# Changing a nanobody against a BON domain-containing protein

The target is a BON domain-containing protein from a Dehalococcoidia bacterium.

Target sequence: MLEVEIRVMGHVNRDWSNMFGDLAITHKMDGSTTLSGSVRDQSELRGVLSALADLGLDLISVNTKTKSNANILHEGGD

Starting nanobody, numbered sequentially along the chain: EVQLVESGGGVVQPGGSLRLSCVASRITVSTAVMAWYRQTPGNQRDWLATIFSSGFLMYADSVKGRFTVSRDNAKNTVYLQMNSLRPEDTALYYCRDLRLDYWGQGTLVTVSS

The two are predicted to dock like this:
């Protein structure tokens, strides 16, 4: 599992939020949106980023870390 | 004006399969973001699956592994292949262009013995 924080410019339409239901969506007053939570792996992260771009939400930043506590997972790993 | 026309609904037994079609006009499905929804009486429309312009696919957990979205760009058509159908899959099924917010009229799927 990867812990992610994705920031995009634009608001995620409430009708789309179910697609990102495993990610918490926070709309900001400056017109940006933060999606945060966990994804399974790098492939899912890339898919989410591609989906956001396809919906017209320009990427601001992506921050990731592995859930590396007792499970010995690292950034870039499953 | 964009038009989306669903077809392929019908009555099927539990465990059966159906393929729904969504024929689009005045948009090009290969560059659209197309999704499938369903609605049961008394409930809001539930998102099921999306095919993005790149071909990337997303599925709701309730249908993952049973439903598959695909498209045929030559026919300007998006498909929903539904396998291992259950009585709770009984619903009116819609396709939608997510960016333009156009909906089809829906096609009814009934799963009963």
């Amino acid at each position: 599992m990867l812990e992610v924080e994705i920031r995009v410019m634009g608001h995620v339409n409430r009708d789309w939020s179910n697609m990102f239901g495993d990610l918490a969506i926070t709309h900001k007053m400056d017109g940006s949106t933060t999606l945060s939570g966990s994804v399974r792996d790098q492939s899912e992260l890339r898919g989410v980023l591609s989906a956001l771009a396809d919906l017209g939400l320009d990427l601001i930043s992506v921050n990731t870390k592995t859930k590396s506590n007792a499970n010995i997972l690292h950034e870039g790993g499953d | 004006e964009v038009q989306l026309v669903e077809s392929g609904g019908g009555v099927v037994q539990p465990g059966g399969s159906l393929r729904l079609s969504c024929v689009a006009s005045r948009i090009t499905v290969s560059t659209a973001v197309m999704a499938w929804y369903r609605q049961t009486p008394g409930n809001q429309r539930d998102w099921l699956a999306t095919i993005f312009s790149s071909g990337f696919l997303m599925y709701a957990d309730s249908v993952k592994g049973r439903f598959t979205v695909s498209r045929d760009n030559a026919k300007n058509t998006v498909y929903l292949q539904m396998n291992s159908l259950r009585p709770e899959d009984t619903a009116l099924y819609y396709c939608r262009d997510l960016r333009l917010d156009y909906w089809g009229q829906g096609t009814l799927v009934t799963v009963s013995s």

All structures and binding outcomes here are computed predictions, not measurements.

## 1. Position 54

If the binder carries threonine in place of Ser54, the target is predicted to find it an essentially unchanged partner. Both side chains, in CDR2, only graze the target's Ser50 and Asp54, so the added methyl group seems to have little to do. The starting design remains the template, the best design so far, on which the next candidate is built.

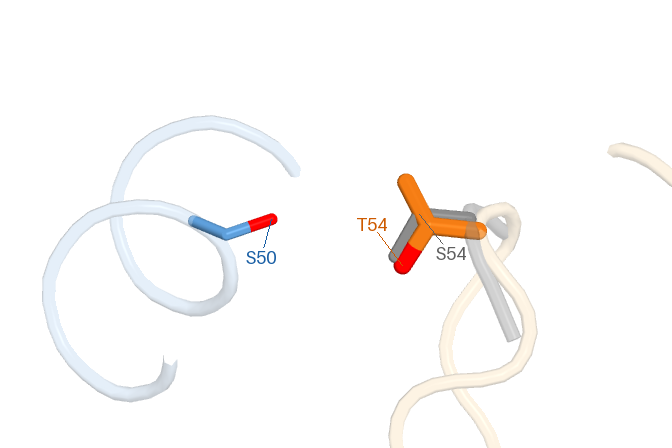
Threonine in place of Ser54 beside the target's Ser50, with the old side chain gray, the new one orange and the target blue. The close-ups each come from a single predicted structure, whose polar contacts are dashed; some don't hold up in repeat predictions, and the text doesn't count them.

## 2. Positions 52 and 53

With leucine in place of Phe52 and aspartate in place of Ser53, computed affinity declines relative to the template. Phe52 lies against the target's Ala51, Asp54 and Leu55, whereas leucine reaches Ser50 and gives up Leu55. Ser53 hydrogen-bonds to the target's Asp54; aspartate loses that bonding and brings like charges together. The binder's Met58 also trades the target's Phe20 and Val48 for Ala51. Repulsion and poorer packing may both contribute, and neither change is kept.

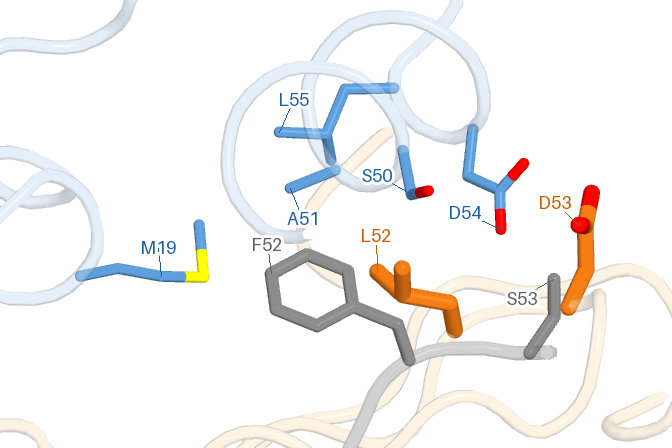
Leucine in place of Phe52 and aspartate in place of Ser53, with the target's Met19, Ser50, Ala51, Asp54 and Leu55.

## 3. Position 58

The candidate with leucine in place of Met58 is predicted to bind about as well as the template. This CDR2 methionine rests on a hydrophobic patch formed by the target's Met19, Phe20 and Val48. The shorter leucine retains only Met19, which suggests that the longer reach is dispensable. The template stays.

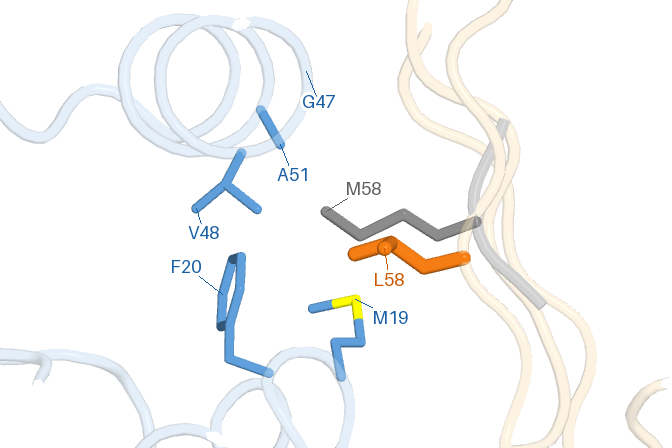
Leucine in place of Met58, with the target's Met19, Phe20, Gly47, Val48 and Ala51.

## 4. Positions 33 and 56

Give the binder tyrosine in place of Val33 and methionine in place of Phe56, and the target is expected to find it a far looser partner. In the template, Val33 of CDR1 touches the target's Asp54, and Phe56 of CDR2 covers its helical Gly47. The candidate has no reliable modelled arrangement, so its contacts are unknown. Tyrosine may be too bulky, or methionine a poor substitute for a flat ring. Both are dropped.

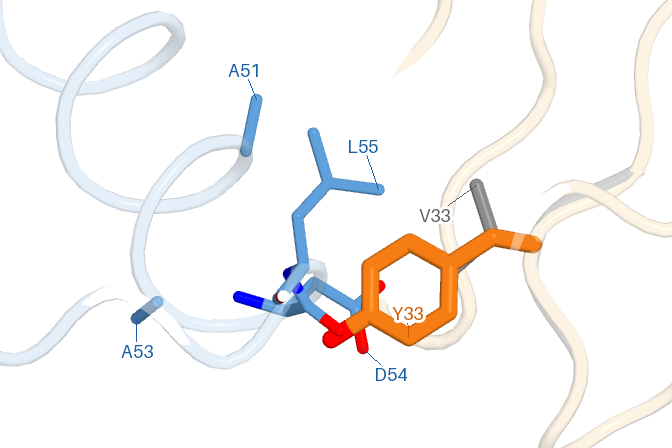
Tyrosine in place of Val33, laid onto the template's pose, with the target's Ala51, Ala53, Asp54 and Leu55.

## 5. Positions 53, 56 and 58

With asparagine in place of Ser53, glutamine in place of Phe56 and phenylalanine in place of Met58, affinity declines in silico. The candidate cannot be placed on the target with confidence. It alters the hydrogen-bond partner of the target's Asp54, removes the ring over Gly47 and adds a rigid ring near Met19. Any of these could be responsible, and none is carried forward.

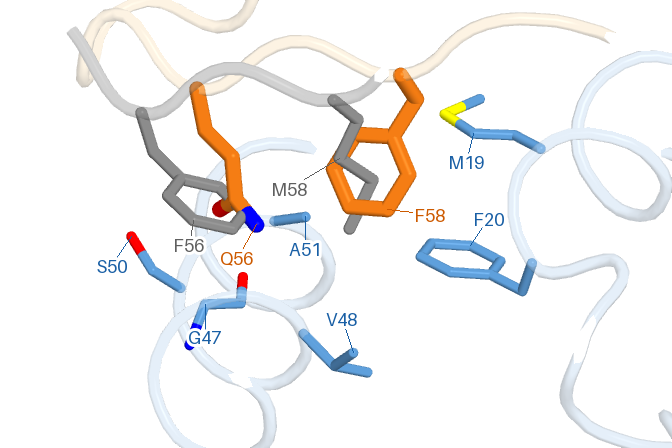
Phenylalanine in place of Met58 and glutamine in place of Phe56, with the target's Met19, Phe20, Gly47, Val48, Ser50 and Ala51.

## 6. Positions 33 and 53

Tyrosine in place of Val33, together with glycine in place of Ser53, gives a worse predicted binder than the template. Both original residues meet the target's Asp54, and again the candidate's placement is uncertain. Glycine removes a hydrogen-bonding hydroxyl and loosens the loop, while tyrosine may crowd the site. Their effects cannot be separated, and the template stands.

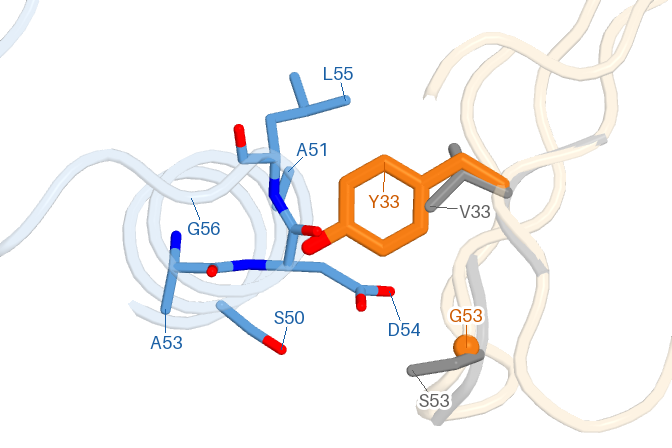
Tyrosine in place of Val33 and glycine in place of Ser53, laid onto the template's pose, with the target's Ser50, Ala51, Ala53, Asp54, Leu55 and Gly56.

## 7. Position 58

If glutamine is introduced in place of Met58, the target is predicted to find the binder a tighter partner. Glutamine leaves the target's Phe20 and Val48 and only brushes Met19. Meanwhile the binder's Phe56 gains the target's Glu44 and Val48, and its Leu98 loses Leu55. The benefit may therefore be indirect, with the neighboring ring settling more fully against the helix. This candidate becomes the template.

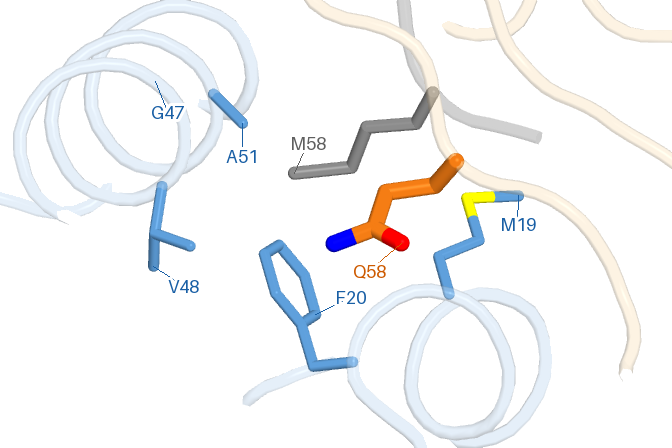
Glutamine in place of Met58, with the target's Met19, Phe20, Gly47, Val48 and Ala51.

## 8. Position 96

With asparagine in place of Arg96, modelled affinity falls below the template's. This CDR3 arginine forms a salt bridge with the target's Asp15 in the starting design, though it only skims that residue in the template. The shorter, neutral asparagine makes no lasting contact, and the binder's Arg99 loses its salt bridge to the target's Asp54. A positive charge near Asp15 may help even without close contact. Arg96 stays.

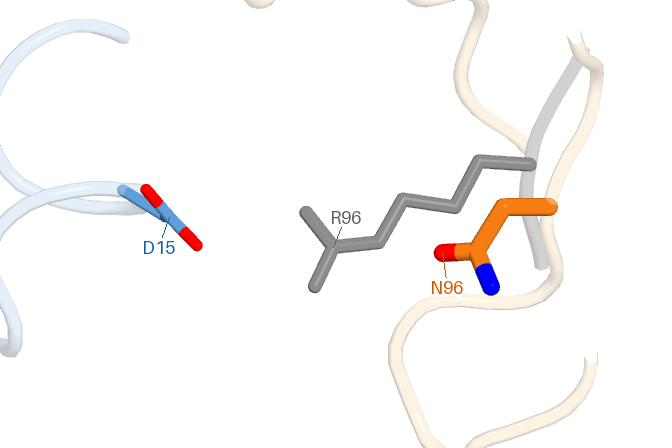
Asparagine in place of Arg96, with the target's Asp15.

## 9. Positions 54 and 58

The candidate with threonine in place of Ser54 and leucine in place of Gln58 is computed to bind worse than the template. Ser54 now hydrogen-bonds to the target's Ser50, and threonine loses that bond. Leucine sits more firmly on the target's Met19, and the binder's Leu98 regains Leu55, but Phe56 withdraws from Glu44 and Val48. The losses apparently outweigh the gains, and neither change is adopted.

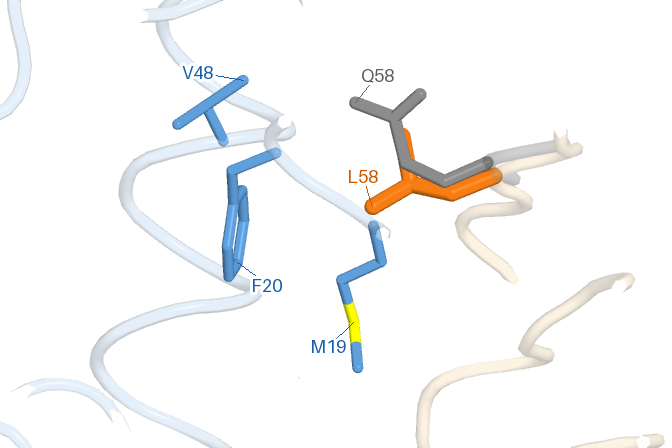
Leucine in place of Gln58, with the target's Met19, Phe20 and Val48.

## 10. Position 54

With threonine in place of Ser54 as the only change, the target is expected to find the binder a much looser partner. The hydrogen bond to the target's Ser50 disappears, and the binder's Phe56 again loses Glu44 and Val48, although Val33 and Leu98 pick up the target's Leu55. The same change was neutral in the first candidate, where serine had no such bond to lose, so its cost appears to depend on the surrounding loop. The template is unchanged.

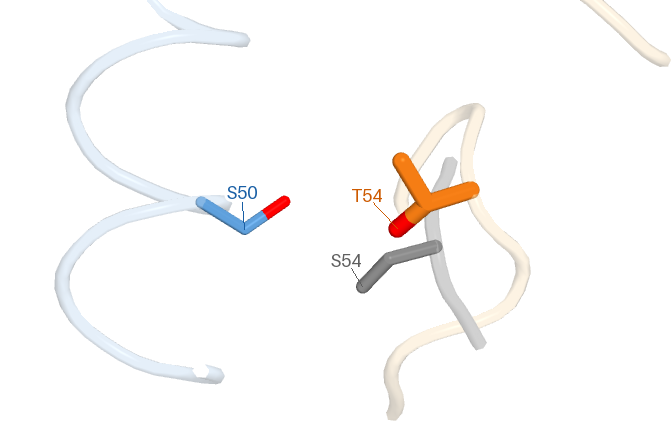
Threonine in place of Ser54, with the target's Ser50.

## 11. Positions 53, 54 and 99

With glycine in place of Ser53, threonine in place of Ser54 and histidine in place of Arg99, affinity drops steeply in silico. In the template, Ser53 hydrogen-bonds to the target's Asp54 and the binder's Ser54 to Ser50. Arg99, in CDR3, engages both the backbone and the charge of that aspartate. No dependable complex emerges, plausibly because so much of this polar network is disturbed at once. All three changes are discarded.

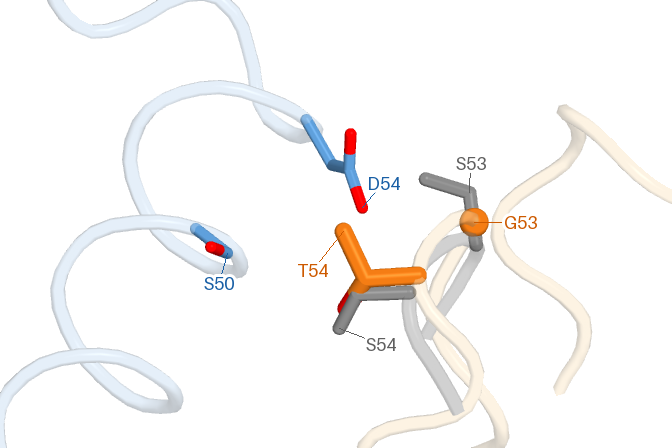
Threonine in place of Ser54 and glycine in place of Ser53, with the target's Ser50 and Asp54.

## 12. Positions 53 and 54

Threonine in place of Ser53, combined with threonine in place of Ser54, yields a better predicted binder than the template. Thr53 preserves the backbone and side-chain hydrogen bonding to the target's Asp54 and also nestles against it. This time Thr54 keeps the bond to the target's Ser50, although Arg99 loses its salt bridge.

Since Thr54 alone was strongly unfavorable on this same template, Thr53 makes the difference, perhaps because its branched side chain steadies the loop. The pair forms the new template.

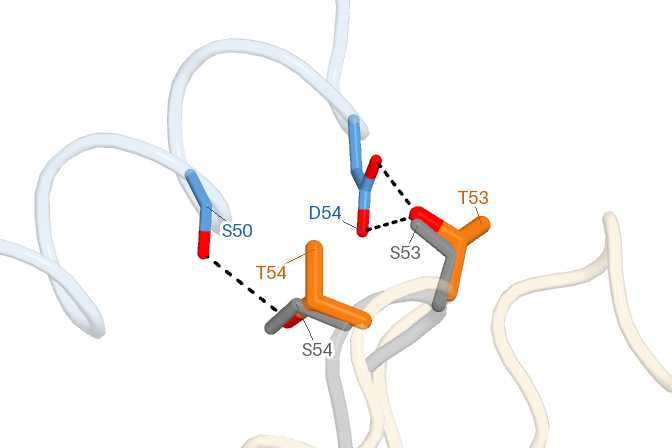
Threonines in place of Ser53 and Ser54, with the target's Ser50 and Asp54.

## 13. Positions 50 and 52

If the binder receives histidine in place of Thr50 and proline in place of Phe52, the target is predicted to find it a far looser partner. The binder's Thr50 touches the target's Met19, and Phe52 spans Ala51, Asp54 and Leu55. The candidate gives no trustworthy pose. Proline removes the aromatic surface and may distort CDR2, while histidine may not fit against Met19. Neither is retained.

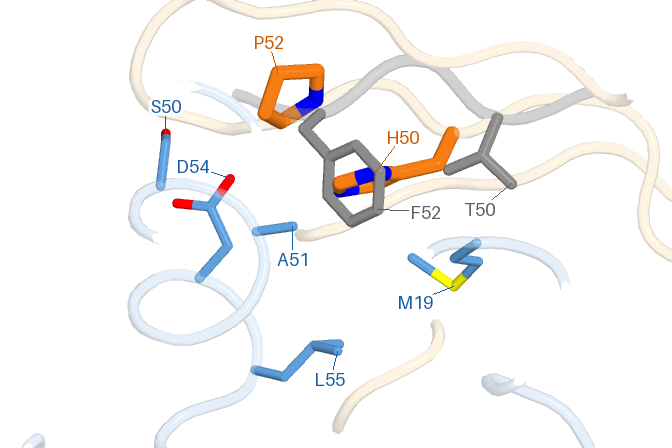
Proline in place of Phe52 and histidine in place of Thr50, with the target's Met19, Ser50, Ala51, Asp54 and Leu55.

## 14. Position 56

With asparagine in place of Phe56, computed affinity declines sharply. The ring covers the target's Gly47, Val48 and Ala51, whereas asparagine merely grazes Ser50. The binder's Phe52 also loses Leu55, and Thr54 its hydrogen bond. New contacts from Val33 and Leu98 to the target's Leu55, and a restored Arg99 salt bridge, do not compensate. Glycine and alanine leave a shallow nonpolar stretch of helix that probably needs a broad side chain to cover it. Phe56 stays.

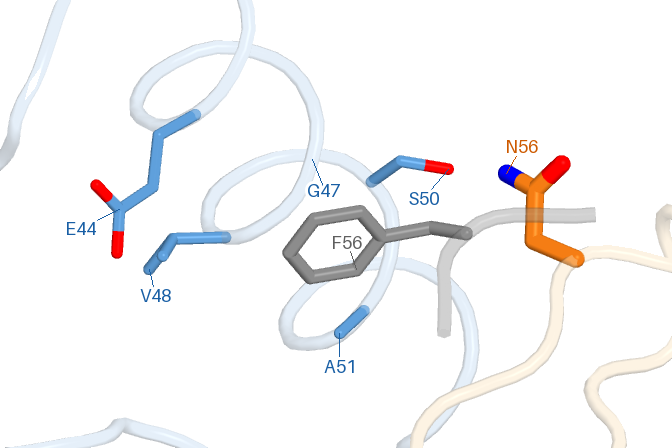
Asparagine in place of Phe56, with the target's Glu44, Gly47, Val48, Ser50 and Ala51.

## 15. Positions 34, 58 and 98

The candidate with leucine in place of Met34, leucine in place of Gln58 and isoleucine in place of Leu98 is predicted to bind better than the template. Position 34, in CDR1, has no persistent target contact with either side chain. Gln58 by now rests on the target's Met19, and leucine adds Phe20. In CDR3, isoleucine keeps Met19 and adds Trp16.

Fuller coverage of this hydrophobic patch is a plausible cause, but no single change can be credited, and Leu58 brought no gain in earlier candidates. All three enter the template.

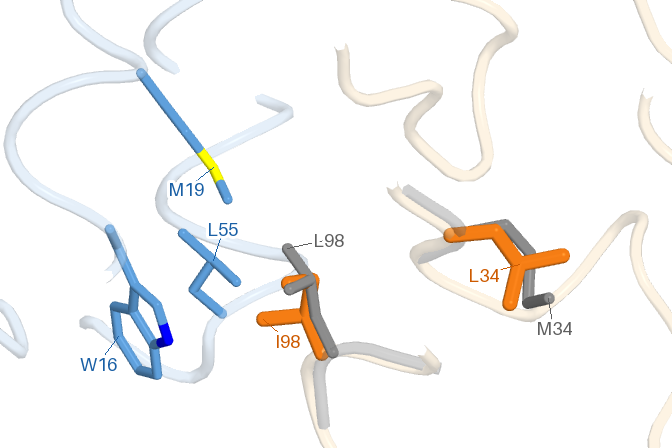
Isoleucine in place of Leu98 and leucine in place of Met34, with the target's Trp16, Met19 and Leu55.

## 16. Position 54

With arginine in place of Thr54, the target is expected to find the binder a roughly unchanged partner. In this template, threonine only lightly touches the target's Ser50 and Asp54. Arginine does the same, forming no salt bridge despite the nearby acid. With no hydrogen bond at stake, the position again seems tolerant. Thr54 remains.

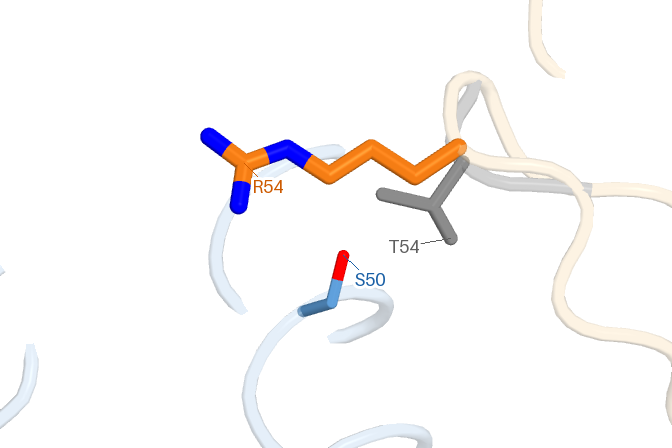
Arginine in place of Thr54, with the target's Ser50.

## The resulting design and what the target favors

The overall best is candidate 15, which differs from the start by Leu34, Thr53, Thr54, Leu58 and Ile98. It is predicted to bind far better than the starting nanobody, and its interface is modelled with confidence.

Final sequence: EVQLVESGGGVVQPGGSLRLSCVASRITVSTAVLAWYRQTPGNQRDWLATIFTTGFLLYADSVKGRFTVSRDNAKNTVYLQMNSLRPEDTALYYCRDIRLDYWGQGTLVTVSS

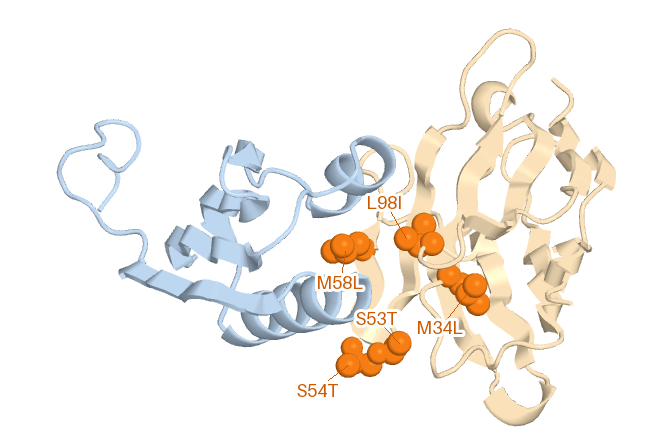
The final complex, with the target pale blue, the binder pale orange and side chains that differ from the start as orange spheres.

The predictions favor aromatic coverage of the target's helix from Gly47 to Leu55. The binder's Phe56 covers Gly47, Val48 and Ala51, and Phe52 covers Ala51, Asp54 and Leu55. The evidence is clearest for Phe56, since Phe52 was only replaced alongside other changes.

Around the target's Asp54, they favor a small hydroxyl side chain at binder position 53, with threonine preferred when Thr54 is beside it. Val33 supplies compact packing, and Arg99 bonds to the aspartate's backbone, though its salt bridge appears dispensable. The binder's Arg96 is worth keeping opposite the target's Asp15.

The target's Trp16, Met19 and Phe20 form a nonpolar patch, which the binder meets with Trp47, Thr50, Leu58 and Ile98. Medium-sized aliphatic side chains suit it in the final design, but glutamine also served at position 58. Both that position and position 54 are best judged together with their neighbors.

Above all, the predictions argue against a small polar residue at binder position 56 and against losing Arg96. More tentatively, because these came in combinations, they disfavor tyrosine at 33, histidine at 50 or 99, leucine or proline at 52, and glycine, asparagine or a negative charge at 53.